Client: The target is the energy transducer TonB from Runella zeae: MNSSFSKLFFLGLFVAYFGTIMRCLSQTEMVFLRVETPPQFVGGQDSLTVYLKNNLRYPTQAYQAKITGKVMVRFVVGSNGEISKSEIISGIGYGCDEEALRVVTLFPKWVPGRQSGKNVAVQQILPIEFALD

The starting antibody Fv, numbered sequentially along each chain, is: VH: DVQLQESGPSLVKPSQTLSLTCSVTGDSLSGEYSSWIRKFPGNRLEYMGYVFHTGSTNYNPSLKSRISITRDTSKNQYYLDLNSVTTEDTATYYCANGLFRYWGQGTLVTVSA VL: DIVLTQSPATLSVTPGNSVSLSCRASQSVRTNLHWYQQKSHESPRLLIKAATTRLSGIPSRFSGSGSGTDFTLSINSVETEDFGMYFCQQLSPPSYTFGGGTKLEIK

Consultant: All structures and binding outcomes here are predicted, not measured.

Client: The first trial is heavy Gly31→Ser in CDR-H1. The glycine only grazes target Ser86, Glu87 and Leu101.

Consultant: Predicted binding is stronger, so this becomes the parent sequence. The serine rests against target Glu87 and hydrogen-bonds to the Ile88 backbone, probably securing that strand, although light Ser56 loses its hydrogen bonds.

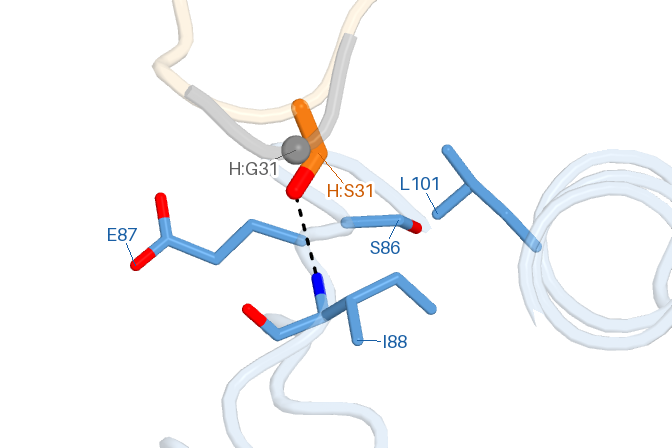
Heavy Gly31→Ser beside target Ser86, Glu87, Ile88 and Leu101, with the old side chain gray, the new orange and the target blue. Dashes in these pictures mark polar contacts in a single prediction; a bond that most other predictions lack is treated as absent in the text.

Client: What about heavy Tyr33→Trp? The tyrosine contacts target Leu101 and Arg102 and hydrogen-bonds to the Glu98 and Arg102 backbone.

Consultant: It scores far below the parent sequence. Tryptophan lies against the same helix without those bonds, and heavy Ser31 loses its bond too. The larger ring may fit poorly.

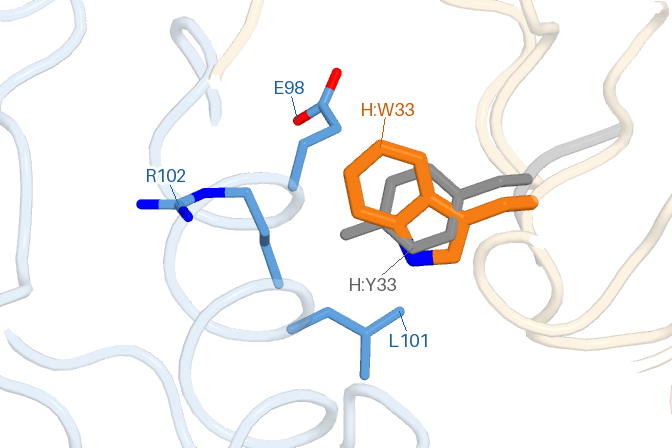
Heavy Tyr33→Trp with target Glu98, Leu101 and Arg102.

Client: Next come light Arg30→Phe and Leu91→Tyr. The arginine, in CDR-L1, bonds to target Asn54's backbone. The leucine, in CDR-L3, touches target Leu106 and bonds through its backbone to Arg102.

Consultant: This variant is far less likely to bind, by the model. No reliable pose emerges, and either aromatic ring could be responsible.

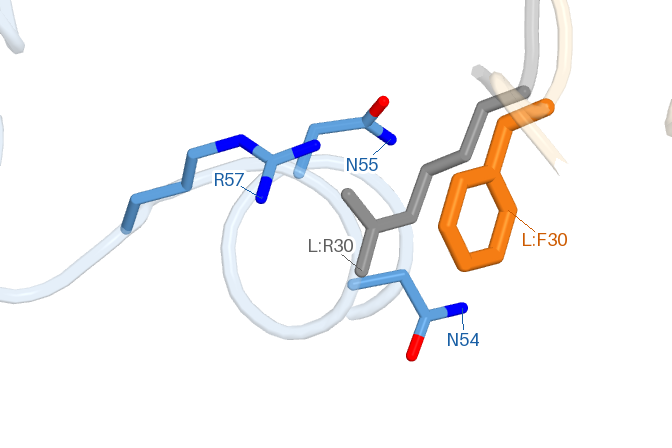
Light Arg30→Phe, overlaid on the earlier pose, with target Asn54, Asn55 and Arg57.

Client: And heavy Ser56→Glu with Leu99→Ile? The serine hydrogen-bonds to target Glu98, while the CDR-H3 leucine sits against target Arg102, Thr105 and Leu106.

Consultant: The predicted effect is strongly negative, with no dependable pose. Glutamate might repel target Glu98, or isoleucine's branching might spoil the packing.

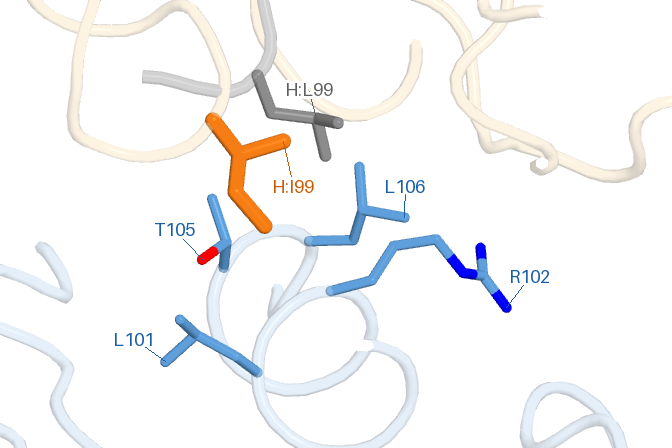
Heavy Leu99→Ile with target Leu101, Arg102, Thr105 and Leu106.

Client: Heavy Tyr50, in CDR-H2, also hydrogen-bonds to target Glu98. How does Tyr50→Arg fare?

Consultant: It is expected to hurt badly. Despite the complementary charge, arginine makes no lasting target contact, and heavy Tyr33 loses hold of target Arg102. The tyrosine may help position its neighbours.

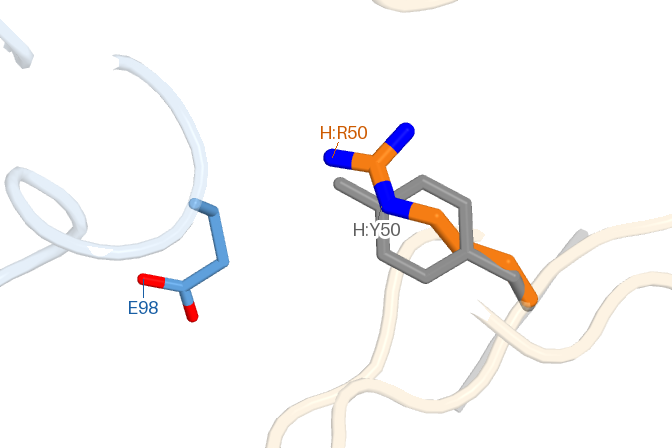
Heavy Tyr50→Arg with target Glu98.

Client: Take heavy Ser30→Asn with Tyr33→Asp. The serine hydrogen-bonds to target Glu87, and the tyrosine holds the helix from Glu98 to Arg102.

Consultant: Predicted binding is much weaker, and the pose is uncertain. Replacing a ring with an acid near target Glu98 is a plausible cause, but the substitutions aren't separated.

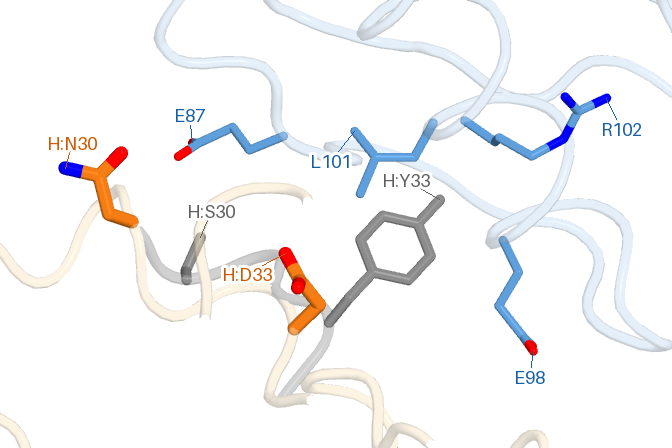
Heavy Tyr33→Asp and Ser30→Asn, overlaid on the earlier pose, with target Glu87, Glu98, Leu101 and Arg102.

Client: What does light Asn32→Asp do? This CDR-L1 asparagine touches target Leu106.

Consultant: It scores about level with the parent sequence, which stays. Aspartate keeps that contact and forms salt bridges with target Arg57 and Arg102. Heavy-chain contacts also shift, and the cost of burying a charge may offset the gain.

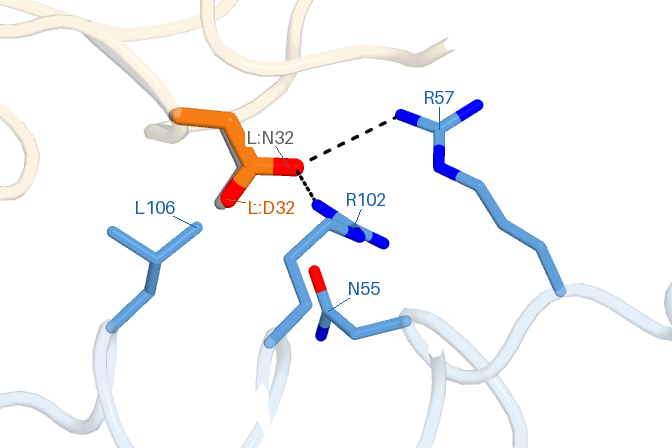
Light Asn32→Asp with target Asn55, Arg57, Arg102 and Leu106.

Client: Consider heavy Tyr50→Trp with Leu99→Ile, changing the hydrogen-bond partner of target Glu98 and the leucine against Arg102, Thr105 and Leu106.

Consultant: The pair scores far below the parent sequence and yields no trustworthy pose. Both variants carrying this isoleucine fare badly, but it never appears alone, and tryptophan's bulk could also matter.

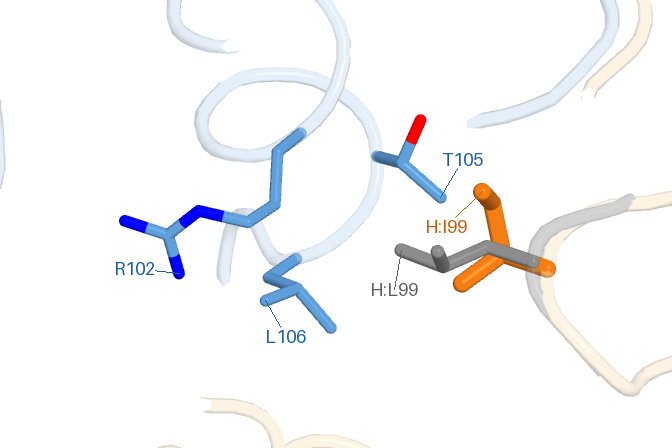
Heavy Leu99→Ile, overlaid on the earlier pose, with target Arg102, Thr105 and Leu106.

Client: And light Asn32→His, at that contact with target Leu106?

Consultant: The predicted effect is positive, and this becomes the parent sequence. Histidine hydrogen-bonds to target Tyr51, Asn55 and Arg102 while nestling against Asn55 and Leu106. A polar ring seems to suit this mixed surface, even though heavy Ser31 loses contacts.

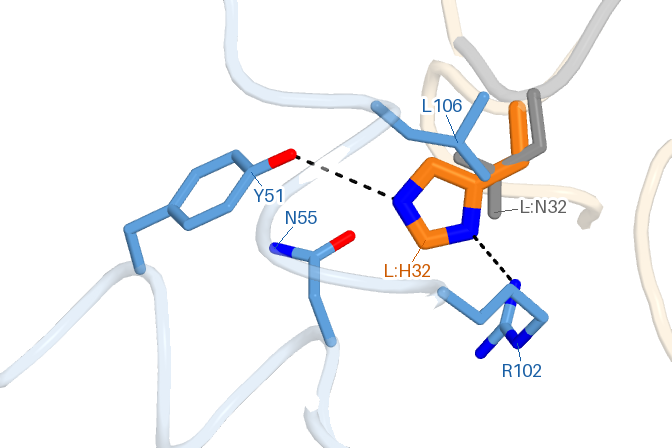
Light Asn32→His with target Tyr51, Asn55, Arg102 and Leu106.

Client: Now heavy Leu29→Ile with light Leu91→Phe. The first has no consistent target contact; the second touches target Leu106 and bonds through its backbone to Arg102.

Consultant: Together they are expected to hurt. The isoleucine makes no regular contact either. Phenylalanine keeps the bond and spreads across target Arg102, Thr105 and Leu106, but heavy Tyr33 loses Arg102 and heavy Leu99 loses Thr105. The ring may crowd them, though its effect isn't isolated.

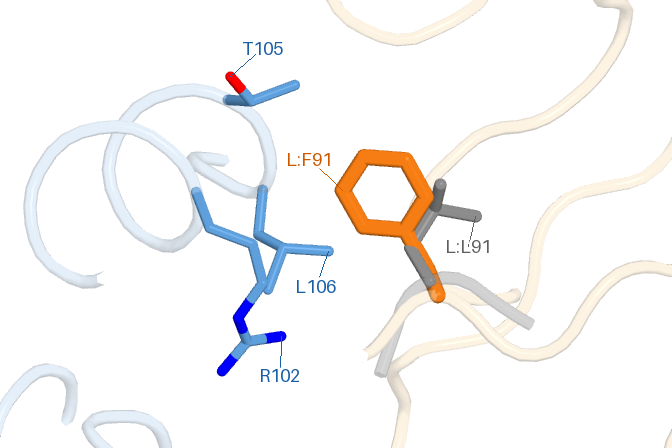
Light Leu91→Phe with target Arg102, Thr105 and Leu106.

Client: How about heavy Tyr33→Phe with light Pro93→Glu? The tyrosine touches target Leu101 and Arg102 and bonds to the helix backbone; the CDR-L3 proline leans on Arg102.

Consultant: This variant is more likely to bind, by the model, and becomes the parent sequence. Phenylalanine covers target Glu98, Leu101 and Arg102, and glutamate forms a salt bridge with target Arg57. Heavy Ser30 and Ser31 regain their hydrogen bonds. Either substitution could supply the gain, but the tyrosine's hydroxyl appears dispensable here, suggesting that tryptophan's problem is size.

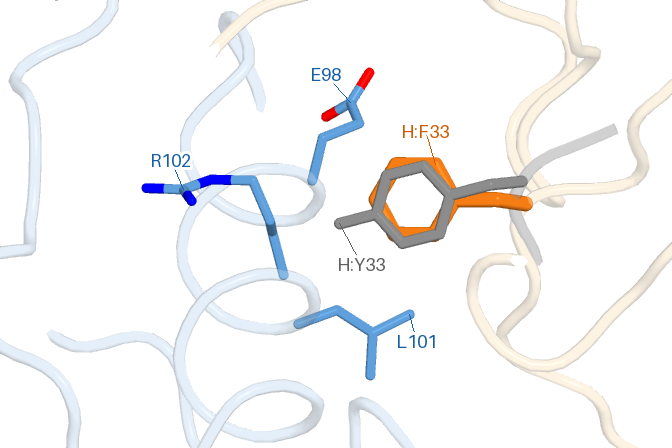
Heavy Tyr33→Phe with target Glu98, Leu101 and Arg102.

Client: Heavy Phe52, in CDR-H2, lies across target Asp97, Glu98 and Leu101. What happens with Phe52→Ile?

Consultant: Predicted binding is weaker. Isoleucine no longer reaches target Asp97, and heavy Ser30 and Ser31 lose their hydrogen bonds. A broad, flat ring probably covers this patch better.

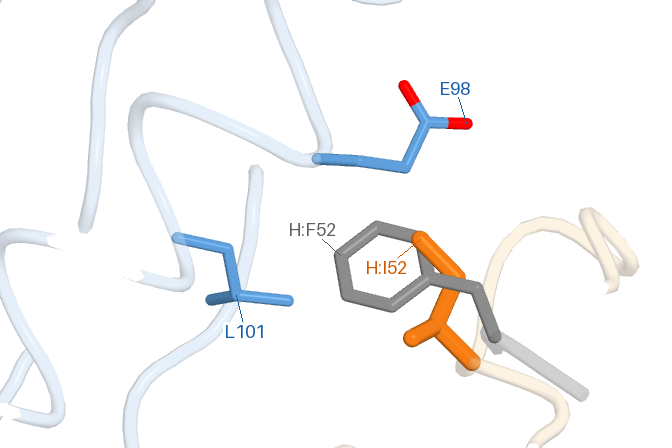
Heavy Phe52→Ile, with the old binder overlaid on the new pose, beside target Glu98 and Leu101.

Client: Then light Arg30→Lys? The arginine now touches target Asn55 and Arg57, near the like charges of Arg57 and Arg102.

Consultant: Predicted binding is essentially unchanged, so the parent sequence stays. Lysine contacts target Asn54 and Asn55 and bonds to the Asn54 backbone. Either long, basic side chain seems acceptable.

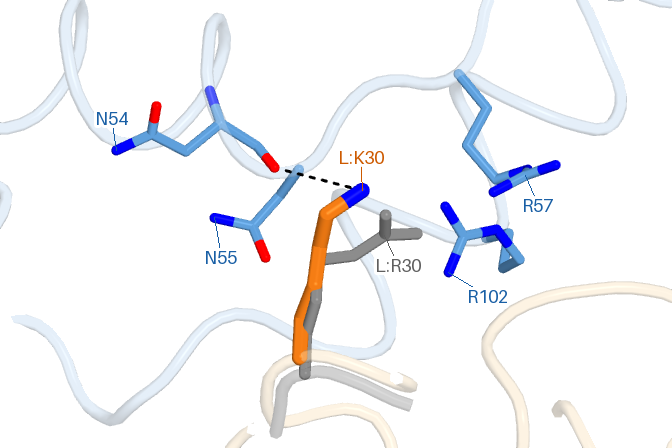
Light Arg30→Lys with target Asn54, Asn55, Arg57 and Arg102.

Client: What of light Thr53→Val with Ser92→Asp? The CDR-L2 threonine meets target Lys109, and the CDR-L3 serine just brushes target Arg57 and Arg102.

Consultant: The predicted effect is roughly neutral, and neither is kept. Valine adds contact with target Pro108. Aspartate forms a salt bridge with target Arg57, but light Glu93 loses its own, so the acids may simply trade places. Heavy Asp27 also loses its bridge to target Lys85.

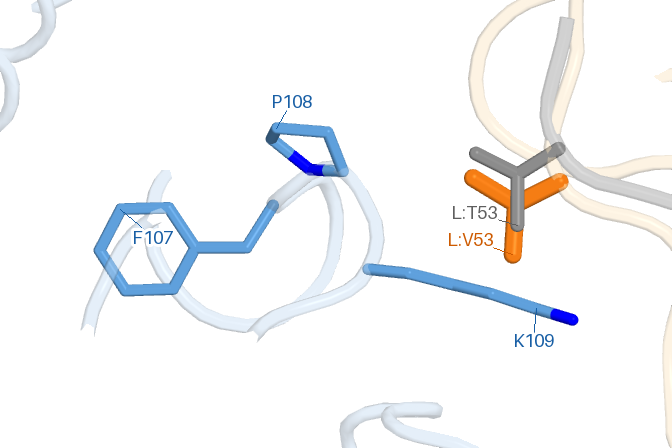
Light Thr53→Val with target Phe107, Pro108 and Lys109.

Client: Next are light Arg30→Trp and Leu91→Gln. The arginine lies against target Asn55 and Arg57, and the leucine contacts Leu106 and Arg102.

Consultant: They are expected to hurt severely, and no convincing pose appears. Tryptophan may be too bulky, or glutamine too polar beside target Leu106.

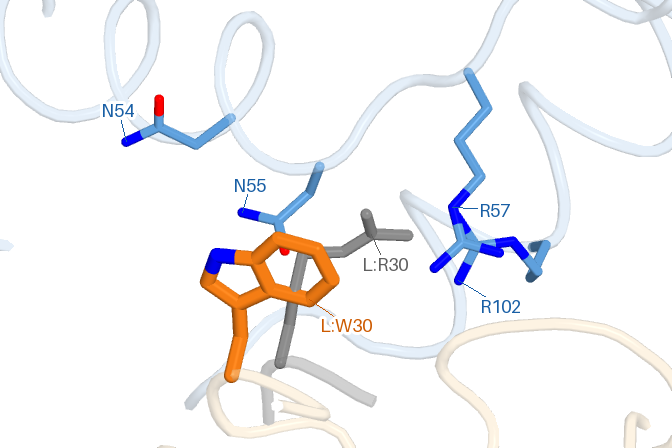
Light Arg30→Trp with target Asn54, Asn55, Arg57 and Arg102.

Client: And light Arg30→Lys with Thr53→Val, changing the contacts with target Asn55, Arg57 and Lys109?

Consultant: That scores about the same as the parent sequence, which stays. Lysine again bonds to target Asn54's backbone, and valine touches Pro108 and Lys109. Light Lys49 gains a salt bridge with target Glu82 but loses its bond to Thr105, so contacts seem to be rearranged without net benefit.

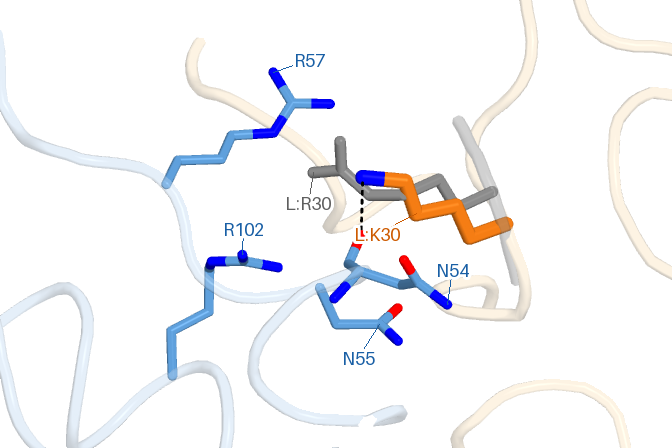
Light Arg30→Lys with target Asn54, Asn55, Arg57 and Arg102.

Client: Which design comes out best?

Consultant: The one carrying heavy Gly31→Ser and Tyr33→Phe with light Asn32→His and Pro93→Glu. It scores far above the start, with a confidently predicted interface: VH: DVQLQESGPSLVKPSQTLSLTCSVTGDSLSSEFSSWIRKFPGNRLEYMGYVFHTGSTNYNPSLKSRISITRDTSKNQYYLDLNSVTTEDTATYYCANGLFRYWGQGTLVTVSA VL: DIVLTQSPATLSVTPGNSVSLSCRASQSVRTHLHWYQQKSHESPRLLIKAATTRLSGIPSRFSGSGSGTDFTLSINSVETEDFGMYFCQQLSEPSYTFGGGTKLEIK

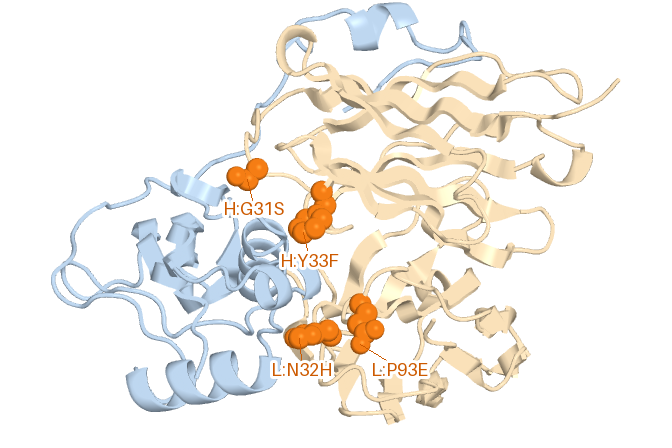
The final complex, with the target pale blue, the binder pale orange and the side chains that differ from the start as orange spheres.

Client: So what does this target want from a binder?

Consultant: The predictions favor close-fitting cover of the target helix from Asp97 to Leu106: phenylalanines at heavy 33 and 52, and leucines at heavy 99 and light 91, though those leucines are only ever changed alongside other residues. Heavy 50 does best as tyrosine.

Around that core they favor polar partners: heavy Ser30 and Ser31 for target Glu87 and Ile88, heavy Ser56 for Glu98, and light His32 for Asn55 and Arg102. An acid at light 93 pairs with target Arg57, and light 30 accepts arginine or lysine.

They disfavor tryptophan at heavy 33, arginine at heavy 50 and isoleucine at heavy 52. Paired substitutions also cast suspicion on rings at light 30 and 91, isoleucine at heavy 99, and acids near target Glu98. Extra salt bridges alone don't ensure stronger predicted binding.